Design review of a minibinder against a Nitrospirota HU family protein

The starting design was a helical minibinder of 67 residues, modelled with its second and third helices against an HU family DNA-binding protein from Nitrospirota.

Target sequence: MTKAELIEKVAKNAGTTKTVAERALDTVIGTIKDTILTGGTISFYGLGTFTAVDRKARNSRNPRTGETIEVPAKKAPKFIPSKVWREQLNA

Starting design: MEEEVRRLVEEAVREYERKNRRSRNRRRSRENRRTIRRILAAVASDVADIAPPKTVLAVLRAIVEIL

Computed backbone of the complex, before any changes:
């Protein structure tokens, strides 16, 4: 399913135009992204959880030179699929 | 306008809560409700700029059906 096909489905379900449906879809996606960017979590029953995780600073070794390199602390987005959904996929 | 948008969001949240009343995980369900309210409010505000209240409510209901 493409984004355009999803917009059309939403527009039909809401009885509105593609322009209105696109605005709504973009807002949903943007809210998920903004939640993660602020360190929050958003969960959808039956689908999963979008979150951000902290990765600690650590030392690693450059495999080419043997020199220790510092890997700085950073955040990463993470999606945790729900158990229900994973079981449905393998039913 | 702001009051009308708020009323539409509350109506959509109530519909979502009726649909999900039987959730087995109360902690996850409360977190999901808070998040869904945030999403519905954001959508209502953005869509209200370009659509009448009836259309805003229809969009919110369509989103609730998916969630």

Binder helix 2 made most of the contacts. Its T35 and I39 lay against the target's strand residue I42, with I39 also reaching target V28, T31 and F44. Binder R38, V43, D46, V47 and I50 followed a target helix from T31 back to V20. Binder A62, in helix 3, met target N13 and A14, and the terminal L67 rested on target F44.

All structures here were predicted, and every effect on binding came from a computed interface score rather than an experiment. Each candidate was compared with the parent sequence, meaning the best design up to that point.

Candidate 1. V59I lengthened a helix 3 valine that had only grazed target A14, T16, V20 and A24. Computed binding went down, and the complex could not be modelled with confidence. The space between those target residues may have been too tight for one more carbon.

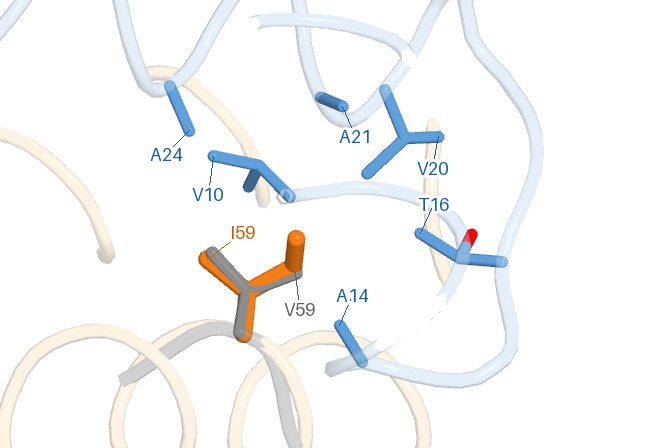
V59I with target V10, A14, T16, V20, A21 and A24, showing the old side chain in gray, the new one in orange and the target's residues in blue. Here and below, any dashes link polar atoms that lie close in one sampled model; the description keeps to bonds found in a majority of the models.

Candidate 2. A42I put a branched side chain in helix 2, where alanine had lightly touched target T27 and T31. Predicted affinity was lower. No reliable arrangement of the two chains emerged, possibly because isoleucine needed more room than the facing helix allowed.

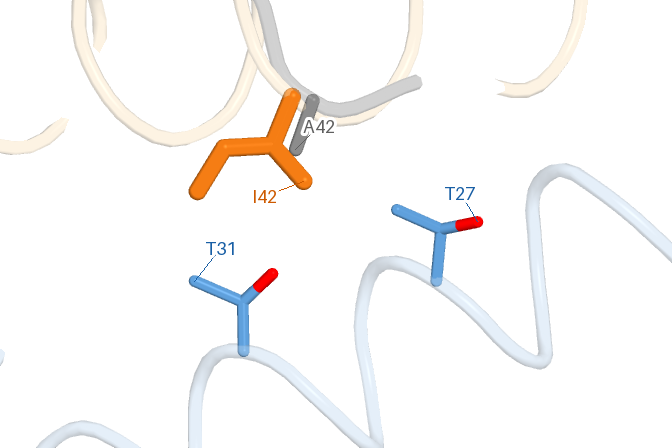
A42I beside target T27 and T31.

Candidate 3. I50S replaced the helix 2 isoleucine that lay against target V20 and R23. The candidate was inferior by the score, and its placement was uncertain. A short, polar serine probably could not cover the valine and the aliphatic part of the arginine as isoleucine had.

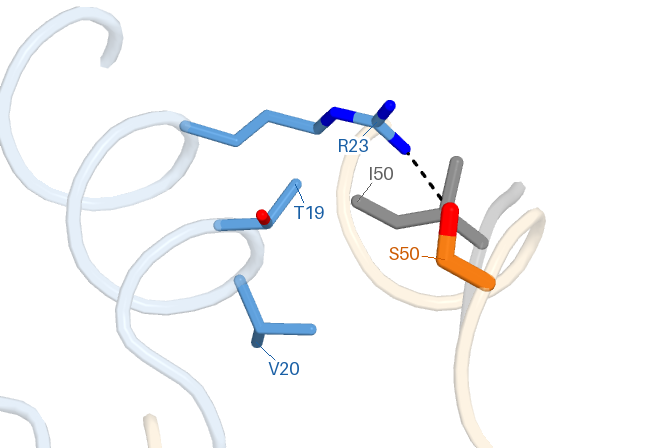
I50S with target T19, V20 and R23.

Candidate 4. I39L moved the branch point of the helix 2 side chain nestled among target V28, T31, I42 and F44. Computed binding was about the same, and the parent sequence was kept. Leucine still met V28, T31 and F44, though not I42, suggesting that this hydrophobic patch tolerated a different shape of the same size.

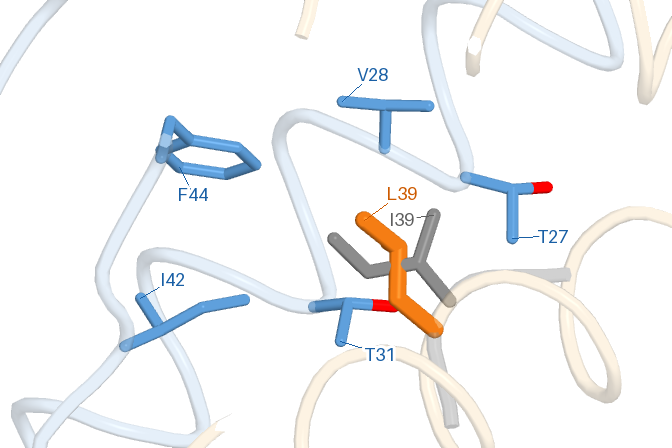
I39L among target T27, V28, T31, I42 and F44.

Candidate 5. I39S exchanged the same isoleucine, with its contacts to target V28, T31, I42 and F44, for a small polar residue. Predicted affinity was far lower, and no trustworthy complex was obtained. Together with the leucine result, this implied that hydrophobic bulk mattered more here than exact branching.

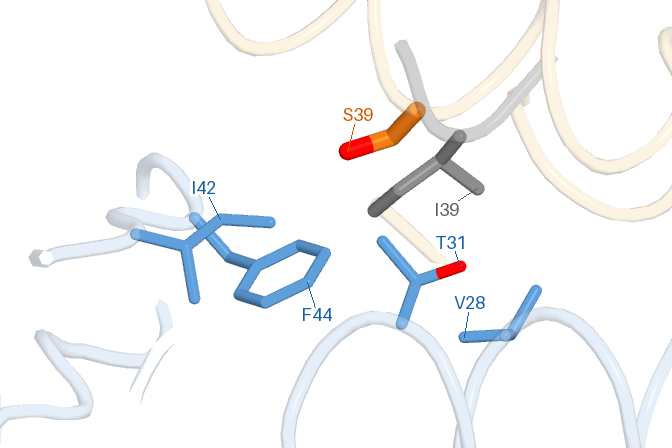
I39S with target V28, T31, I42 and F44.

Candidate 6. L67Y made the binder's last residue aromatic, where leucine had rested on target F44. Computed binding went down. The binder's position was left in doubt, so there was no evidence of stacking between the rings. Tyrosine may have been too large or too polar for the spot.

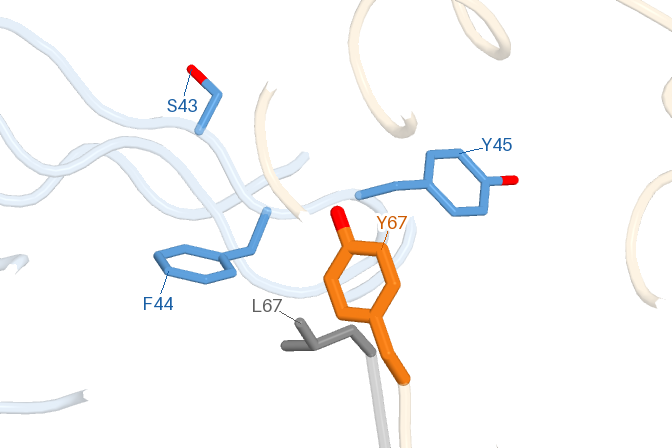
L67Y near target S43, F44 and Y45.

Candidate 7. A62R introduced a long, charged side chain in helix 3, where alanine had sat against target N13 and A14. By the score it was far inferior, with no dependable binding geometry. A close approach that suited a methyl group probably left no room for arginine, although its charge could also have contributed.

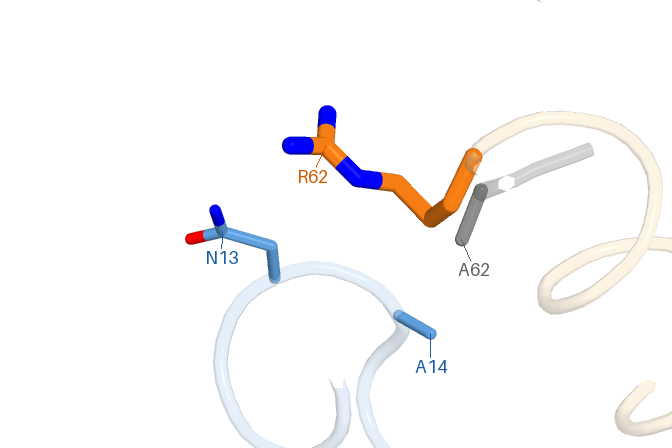
A62R facing target N13 and A14.

Candidate 8. A58N added an amide at a helix 3 position that had just brushed target A14. Predicted affinity was essentially unchanged, and the substitution was not adopted. Asparagine made the same marginal contact, as would be expected at an interface edge with space to spare.

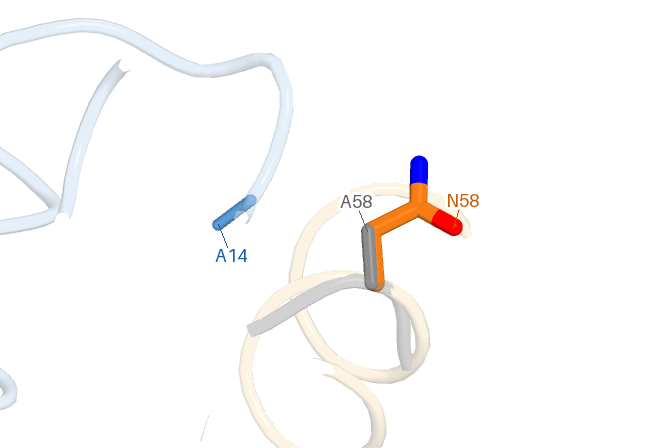
A58N next to target A14.

Candidate 9. A42L placed leucine at the alanine that skimmed target T27 and T31. Computed binding went down, and the model gave no convincing placement. Since isoleucine had fared similarly, size seemed a likelier cause than the position of the branch.

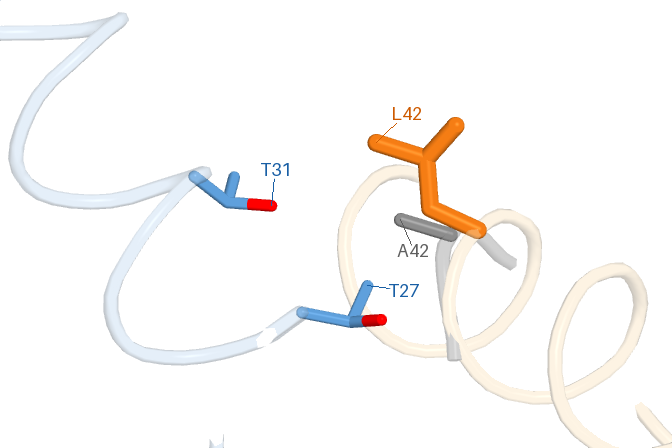
A42L beside target T27 and T31.

Candidate 10. I63L reshaped a helix 3 residue that had been in faint contact with target V28. The candidate was about level by the score, so the parent sequence stayed. Leucine made no persistent target contact. Elsewhere, binder I50 picked up target T19 while binder A62 lost target N13, small shifts that apparently had little net effect.

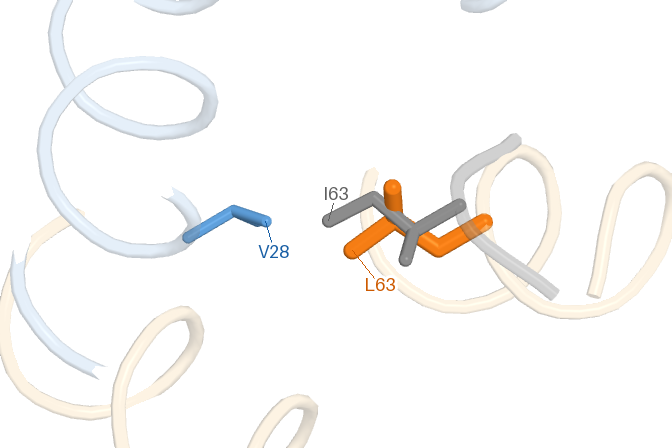
I63L with target V28.

Candidate 11. T35S removed a methyl group from the binder's helix 2 threonine, which had leaned on target I42. Predicted affinity was far higher, and this became the parent sequence. Serine kept I42, added contact with target S43 and hydrogen-bonded to its backbone. Binder Y16 also gained a hydrogen bond to the backbone of target Y45, binder N20 met that tyrosine, and binder I63 settled against target V28. Losing the methyl plausibly let the hydroxyl approach the strand and the whole binder sit more closely.

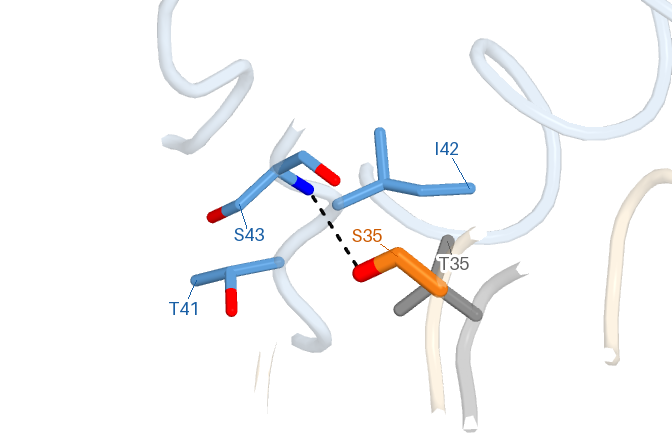
Binder T35S against target T41, I42 and S43.

Candidate 12. D46A trimmed a helix 2 aspartate that had lain against target R23 and T27, hydrogen-bonding to T27 and, through a backbone interaction, to R23. Computed binding went down. Alanine kept both packing contacts and the R23 bond but lost the bond to T27, a likely cause of the decline. Binder V47 gained target V20, while binder I63 lost target V28.

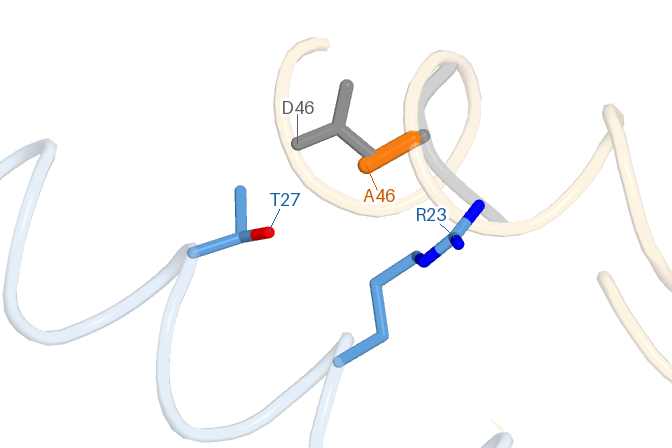
D46A with target R23 and T27.

Candidate 13. Y16W changed the helix 1 tyrosine that had hydrogen-bonded to the backbone of target Y45. It proved inferior by the score. Tryptophan held no stable target contact, and binder N20, A58 and I63 lost target Y45, A14 and V28, respectively. The tyrosine hydroxyl had probably provided an anchor that the indole could not reproduce.

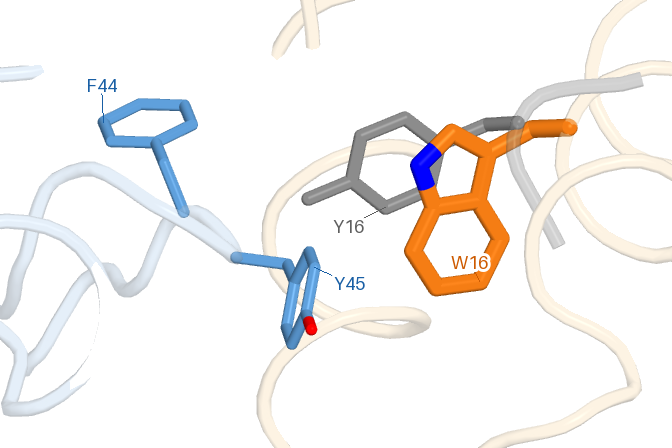
Y16W near target F44 and Y45.

Candidate 14. E31Y replaced a helix 2 glutamate that had made no consistent target contact. Predicted affinity was far lower. The new tyrosine lay against target S43 and Y45, binder R28 reached target Y45, and binder N32 touched target F44 and bonded to the Y45 backbone. However, binder Y16 lost its hydrogen bond, binder N20 left target Y45, and binder S35 no longer packed against target S43. The ring seemed to have displaced a more favorable arrangement.

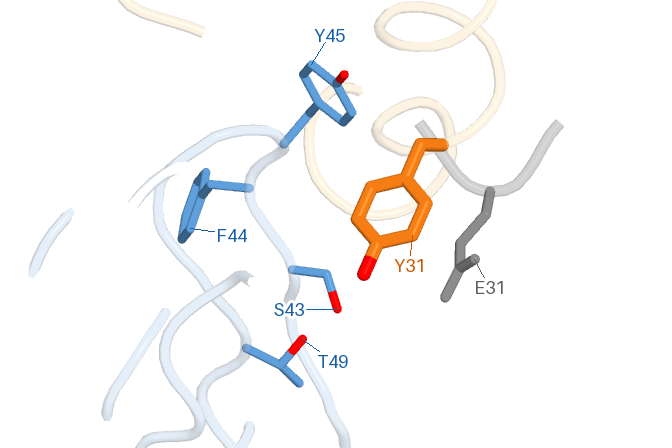
E31Y with target S43, F44, Y45 and T49, the old binder superimposed on the new pose.

Candidate 15. S23E lengthened and charged a binder loop residue that had touched target Y45. Computed binding went up, and the substitution joined T35S in the parent sequence. Glutamate kept the Y45 contact, binder K19 and R22 took over from N20 against that tyrosine, and binder N32 hydrogen-bonded to target S43. No salt bridge to the target appeared, so glutamate may instead have helped organize its basic neighbors around the ring.

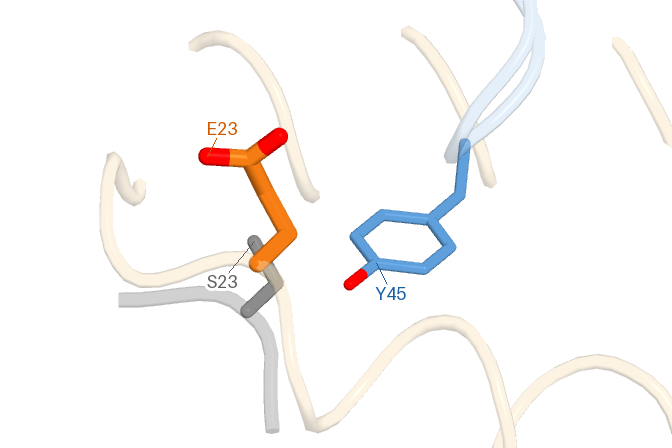
Binder S23E beside target Y45.

Candidate 16. D46A was applied to the new parent sequence, in which the aspartate still touched and hydrogen-bonded to target R23 and T27. Predicted affinity was lower. As before, the T27 bond disappeared and binder V47 gained target V20. This time binder I63 lost no contact, which strengthened the case that the missing hydrogen bond was responsible.

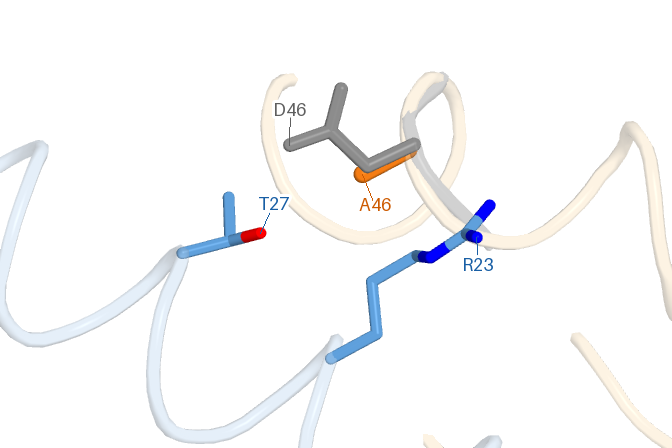
D46A between target R23 and T27.

Candidate 17. K19W put a bulky aromatic residue in helix 1, where lysine had lain along target Y45. The result was far inferior by the score. Tryptophan found no lasting target contact, and binder Y16, R22 and E23 all lost their interactions with target Y45. Binder R28 and N32 engaged it instead, and binder A62 gained target A14. As with E31Y, a new ring appeared to have upset the arrangement around that tyrosine.

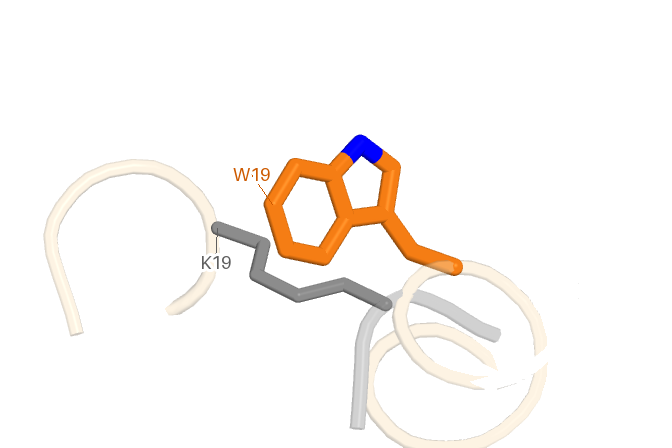
K19W with the old binder superimposed on the new pose and no target residue near enough to draw.

Candidate 18. A51G removed the methyl from the loop alanine after helix 2, which had grazed target V20. Computed binding went down. Glycine had no regular target contact, binder K19 and R22 left target Y45, and binder N32 lost its bond to target S43. Binder N20, V47 and A62 gained target Y45, V20 and A14, respectively. The local contacts did not explain these distant shifts, though a more flexible loop might have caused them.

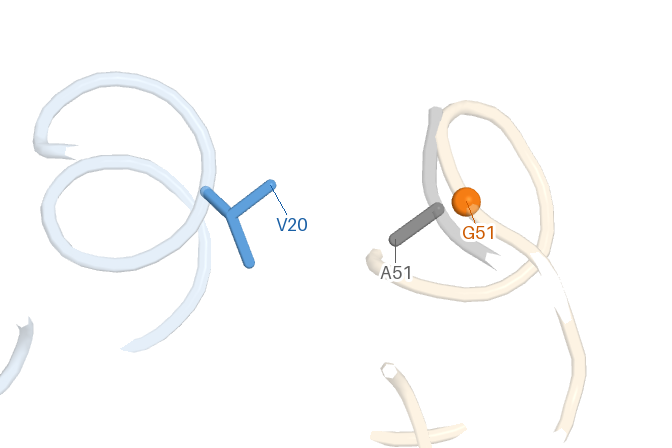
A51G near target V20.

The best design overall was candidate 15, carrying T35S + S23E. Its modelled interface was confident, and its predicted affinity was far higher than that of the starting design.

Final design: MEEEVRRLVEEAVREYERKNRRERNRRRSRENRRSIRRILAAVASDVADIAPPKTVLAVLRAIVEIL

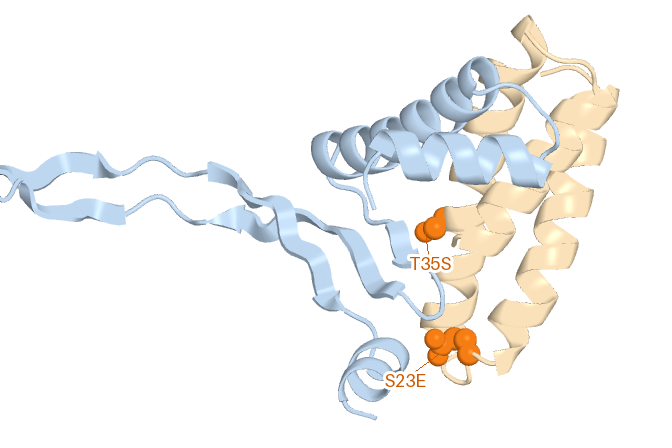
The final complex, with the target in pale blue, the binder in pale orange and the side chains that differ from the start as orange spheres.

The predictions favored a binder whose helix 2 combined hydrophobic packing with well-placed hydrogen bonds. Binder position 39 needed a side chain such as isoleucine or leucine for the patch around target V28, T31 and F44, and position 50 preferred isoleucine to serine against target V20 and R23. Binder V43 and V47 covered target A24 but were never varied. Serine at binder 35 suited the backbone of target S43, and aspartate at 46 supplied a bond to target T27. Around target Y45, the favored set was binder Y16 for the backbone hydrogen bond, with K19, R22 and E23 packed against the tyrosine.

The predictions also favored keeping alanine at binder 42, 51 and 62, valine at 59 and leucine at 67, while 58 and 63 tolerated the modest changes tried. They argued against extra bulk where the helices met closely, serine in place of the isoleucines at 39 and 50, glycine at 51, and larger aromatic residues at 16, 19 or 31, even when these created new contacts.